Biochemist: The target is carnitine operon protein CaiE.

Target sequence: MPGVHRSNHDTQVNDALVNDALFVAENAVIVGDVVLEKGVNVWYGAVIRGDLNSIRIGWGSNVQENAALHVERGCGVVIGSNVSIGHGAIVHGCTVGNNVIVGMGALLLNGAVIQENSIVGAGCVVREETTIPPRSLVVGVPGRVVRRLSDKEVDSIVKNAAEYRKLAEEHRRWKRIDGSDG

Starting minibinder: MNEELKQYFQEIIDAIEETDYDDEEKEELKETMRRQQEQAERYFERRGVSDDLDEDEDIDAIIKFFAS

Every structure and outcome here is predicted; nothing comes from a binding measurement.

What does the binder change A67V do in the first round?

Structural biologist: It is predicted to be helpful and becomes the current lead. In helix 3, valine keeps alanine's contact with target I101, while the backbone's hydrogen bonding shifts from target Q64 to H87. The larger nonpolar side chain probably fills this spot better.

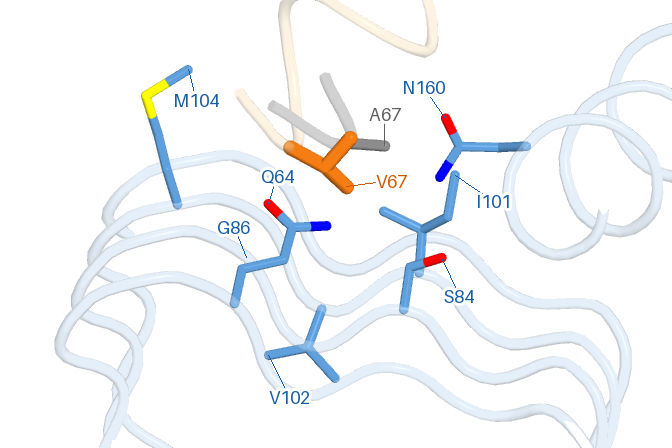
A67V near target Q64, I101 and M104, with the old side chain gray, the new one orange and target residues blue. These views use one predicted model apiece and draw its polar contacts as dashes; some don't hold up in repeat predictions, and the text doesn't count them.

Biochemist: And I12N+E25G?

Structural biologist: Very harmful, by prediction, with no reliable placement of the binder. In helix 1, I12 rests against target L137; in helix 2, E25 forms a salt bridge with target R144. Losing either the nonpolar contact or the charge could be responsible.

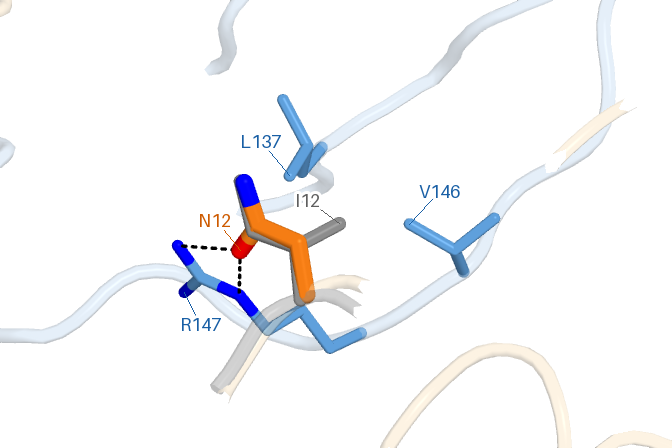
I12N beside target L137, V146 and R147.

Biochemist: What about E25L+F66W?

Structural biologist: The pair is predicted to be very harmful, leaving the binding mode uncertain. Leucine cannot form the salt bridge to target R144, and tryptophan may crowd the spot where the binder's backbone hydrogen-bonds to target M104.

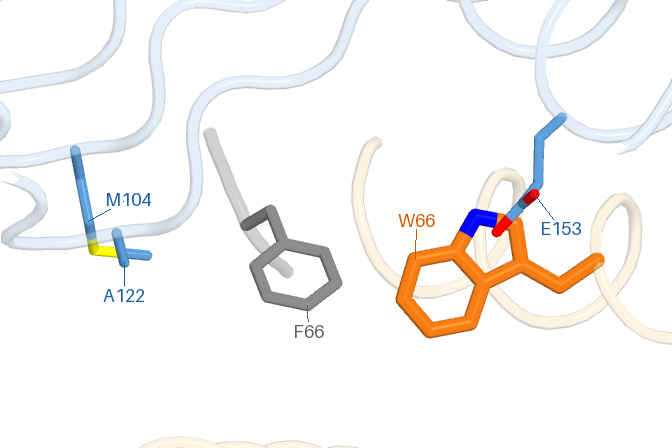
F66W overlaid on the earlier pose, near target M104 and A122.

Biochemist: How does L29A+I59M fare?

Structural biologist: It is predicted to be severely harmful, and no convincing complex emerges. Alanine would shrink L29's contact with target V139 and R144, while methionine puts a more flexible chain against target E153. Their effects cannot be separated.

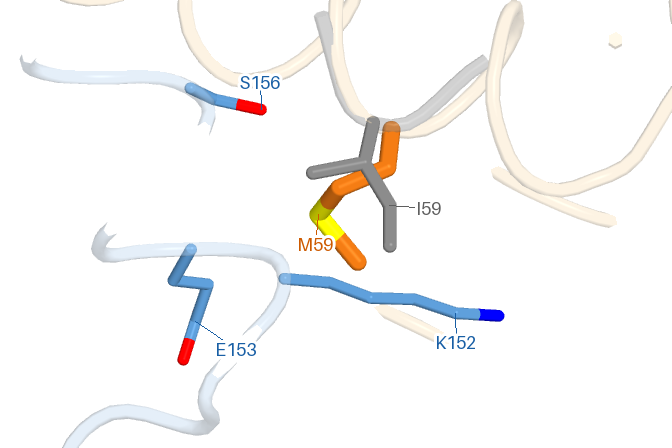
I59M beside target K152, E153 and S156.

Biochemist: What happens with V67P?

Structural biologist: This one change is predicted to be very harmful, and the binder has no dependable position. V67 touches target I101 and hydrogen-bonds through its backbone to target H87. Proline lacks an amide hydrogen and restricts the backbone, which probably disrupts this arrangement.

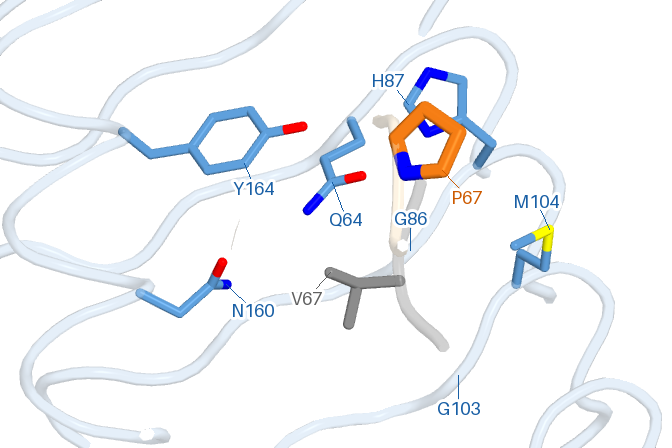
V67P on the earlier pose, near target Q64, H87 and M104.

Biochemist: And Y21D?

Structural biologist: The prediction is harmful. In a binder loop, Y21 lies against target R144 and hydrogen-bonds to the backbone of target V145. Aspartate still touches R144 and adds a salt bridge to it, but loses the hydrogen bond. Binder K64 also gains a bridge to target E163. The new charge pairs apparently cannot replace tyrosine's ring and reach.

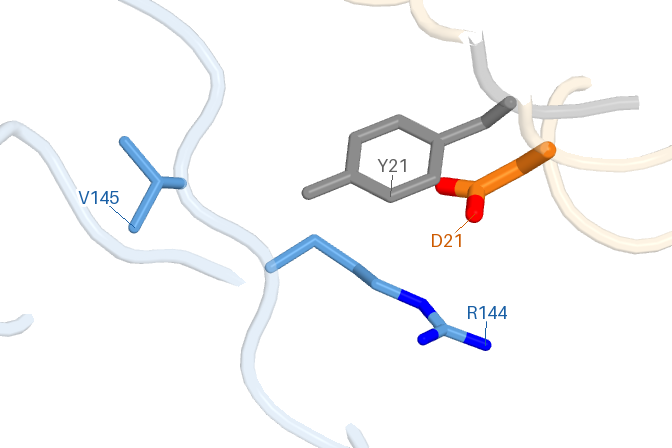
Y21D with target R144 and V145.

Biochemist: What does E25Q+L29F do?

Structural biologist: It comes out as very harmful, without a trustworthy docking arrangement. Glutamine removes the charge facing target R144, and phenylalanine may be too bulky where leucine meets target V139 and R144.

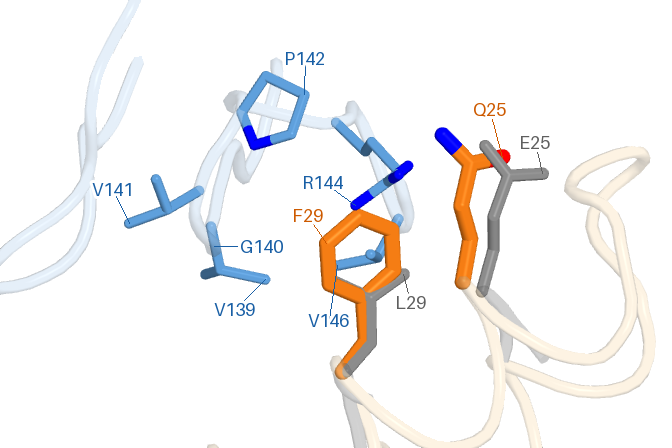
E25Q+L29F on the earlier pose, near target V139, R144 and V146.

Biochemist: How about Y8W+K64R?

Structural biologist: Together they are predicted to be helpful, and both enter the current lead. In helix 1, tryptophan keeps tyrosine's hydrogen bond to target E153, though not its packing. Where K64 only grazes target N160, arginine forms a salt bridge with target E163, perhaps through its longer reach. Binder L29 gains contact with target V146, while I59 loses target E153. Neither change can take the credit alone.

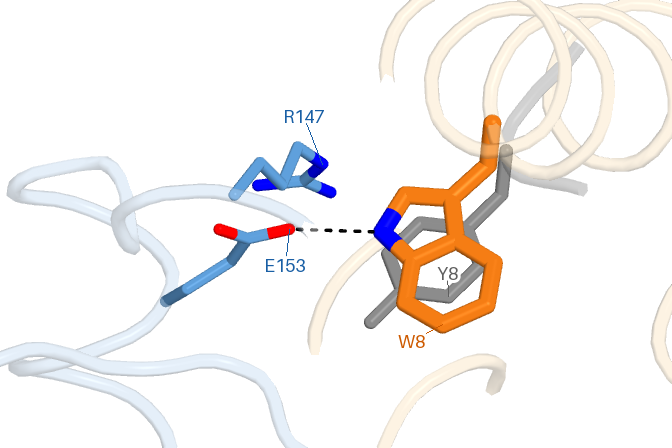
Y8W beside target R147 and E153.

Biochemist: What comes of I12V+F66I+V67P?

Structural biologist: A very harmful result is predicted, with no clear bound position. Smaller side chains replace I12, against target L137, and F66, against target I119, G121 and L137. Yet proline may suffice, since V67's backbone now hydrogen-bonds to target M104.

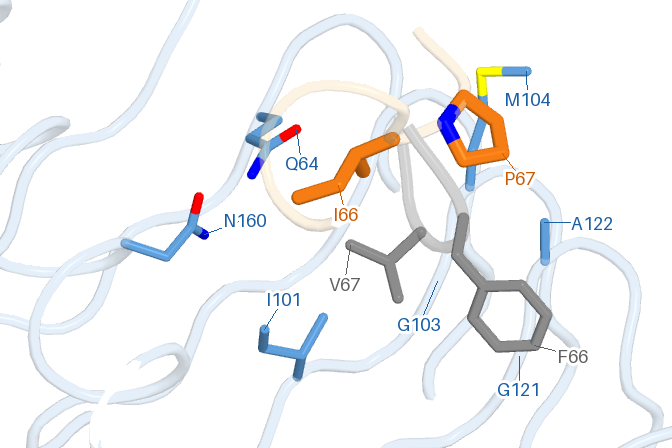
F66I+V67P on the earlier pose, near target I101, M104 and G121.

Biochemist: And I63V+V67P?

Structural biologist: This too is predicted to be very harmful, and the complex is unresolved. Valine shortens I63, which contacts target I119 and S156, but the accompanying proline obscures its effect.

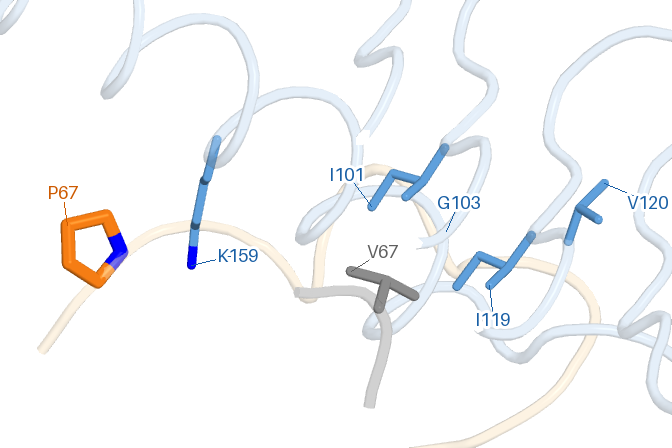
V67P on the earlier pose, near target I101, G103 and I119.

Biochemist: What about A15S+I63V?

Structural biologist: The pair is predicted to be strongly harmful. Serine in helix 1 still touches target R147, and valine still meets target I119 and S156. Binder L29 loses target V146, while D56 and I59 gain packing against target K152 and E153, respectively. These contacts do not explain so large a drop.

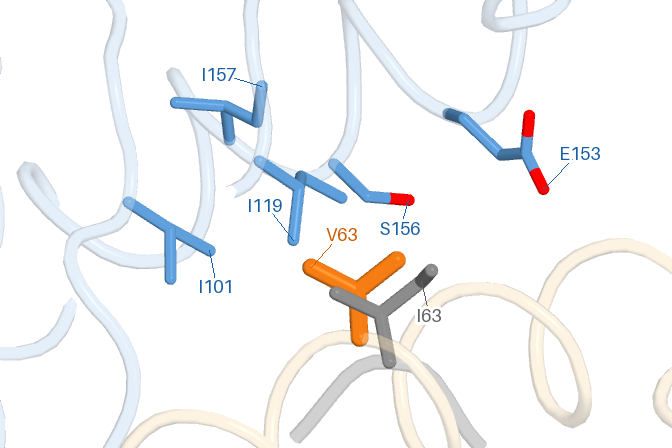
I63V among target I101, I119 and S156.

Biochemist: How does the round with W8Y+D23E go?

Structural biologist: It is predicted to be harmful. Tyrosine hydrogen-bonds to target E153 and packs against it again, but binder L29 loses target V146. Binder position 23 makes no lasting target contact either way, which suggests, without proving, that tryptophan is preferable at position 8.

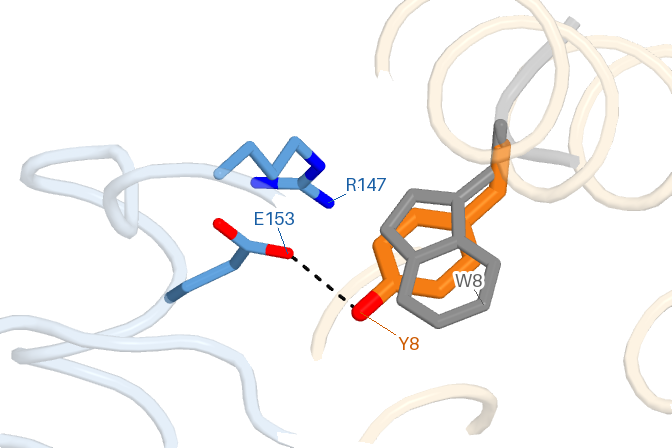
W8Y beside target R147 and E153.

Biochemist: And A15S+M33I+V67P?

Structural biologist: Very harmful in the prediction, which cannot place the binder reliably. A15 meets target R147 and M33 meets target V139, so added polarity or branching might matter, but proline is the likeliest cause.

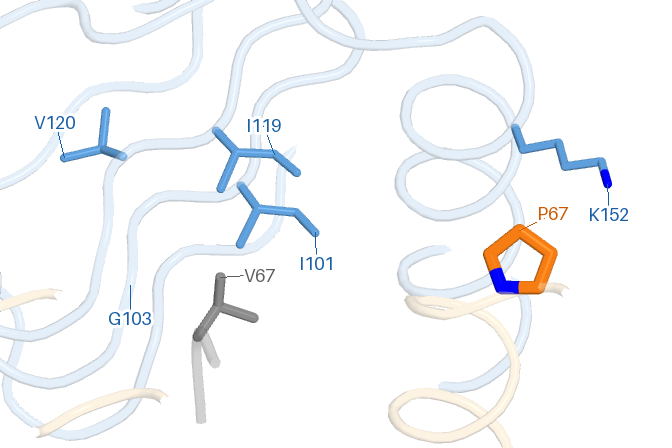
V67P on the earlier pose, near target I101, I119 and V120.

Biochemist: What does V67P alone do to the current lead?

Structural biologist: It is again predicted to be very harmful, leaving no credible complex. Proline probably disturbs the backbone bond to target M104 and the packing against target I101. It could therefore account for the combinations containing it.

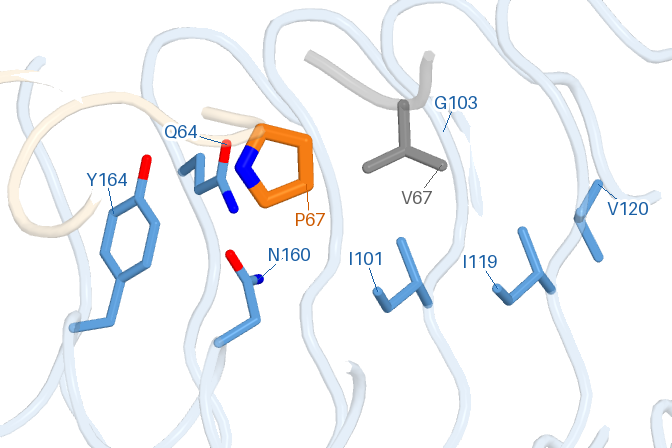
V67P on the earlier pose, near target Q64, I101 and N160.

Biochemist: What about D58T+I63V+F66I?

Structural biologist: These helix 3 changes are predicted to be helpful and join the current lead. Position 63 trades target I119 and S156 for I101 and N160. Position 66 gives up packing against target I119, G121 and L137 for a backbone bond to target M104. Position 58 has no stable contact before or after. Binder E55 and D56 gain packing against target K152, and I59 against target E153. The smaller side chains may let the helix reseat, though no single change is isolated.

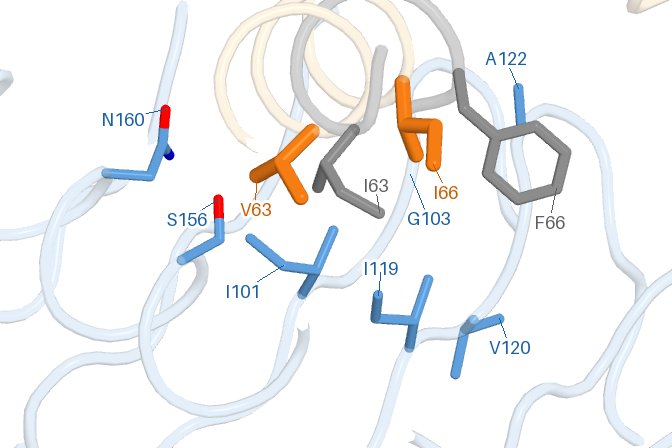
I63V+F66I among target I101, I119 and N160.

Biochemist: And V67P on this background?

Structural biologist: It is predicted to be severely harmful, with the placement again uncertain. Here V67 nestles against target Q64, G86 and I101, and its backbone bonds to target H87, a geometry proline presumably cannot support.

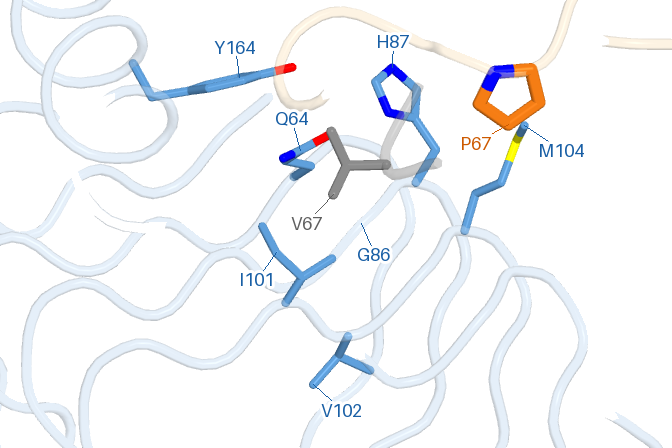
V67P on the earlier pose, near target Q64, G86, H87 and I101.

Biochemist: How does M33I+I59L+I66F fare?

Structural biologist: The combination is predicted to be harmful. Position 33 keeps target V139, and 59 keeps target K152 and E153. Phenylalanine retains the bond to target M104 and adds contact with target G121. Binder V63 gains target S156, but E55 and V67 lose packing against target K152 and Q64, respectively. The ring may nudge the helix, although the other changes could contribute.

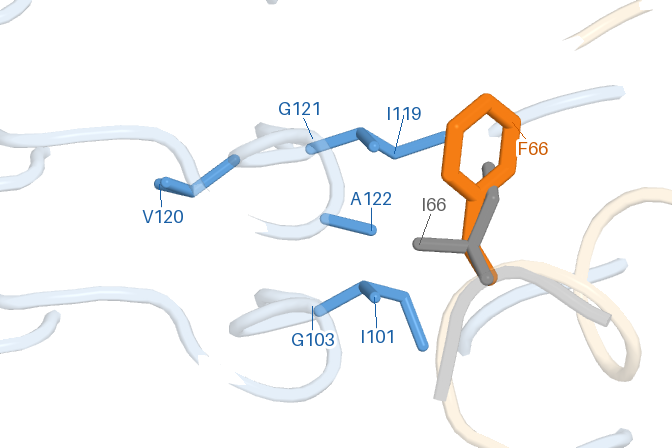
I66F near target I119, G121 and A122.

Biochemist: Which design is best overall?

Structural biologist: The one carrying Y8W+D58T+I63V+K64R+F66I+A67V. It is predicted to be far better than the start, with a confidently modelled interface.

Its sequence: MNEELKQWFQEIIDAIEETDYDDEEKEELKETMRRQQEQAERYFERRGVSDDLDEDETIDAIVRFIVS

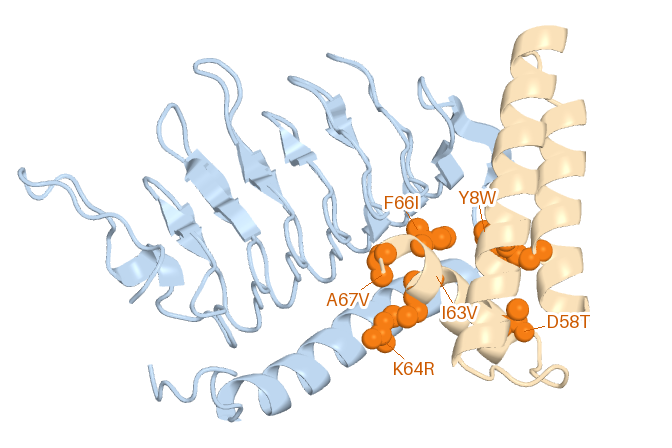
The final complex, with the target pale blue, the binder pale orange and side chains that differ from the start as orange spheres.

Biochemist: So what does this target want from a binder?

Structural biologist: The predictions favor nonpolar side chains over the target's strands. The clearest case is valine at binder position 67, against target I101, with its backbone free to bond to target H87. Nearby, the compact V63 and I66 are favored as a set with T58. Binder I12, I16, L29 and M33 cover target L137, V139 and V146, while A15 sits against target R147.

Around that patch, the favored design supplies polar partners. Binder Y21 and the acidic E25 engage target R144, W8 hydrogen-bonds to target E153, and Q36 to the backbone of target A122. The acids E55, D56 and D60 pair with target K152 and K159, and R64 lies against target Y164. Several of these positions are never varied, so their roles rest on modelled contacts alone.

The predictions argue most firmly against proline at 67, and also against aspartate at 21. Combinations that remove E25's charge, resize L29, or replace I12 or A15 all fare much worse, though the individual blame remains uncertain.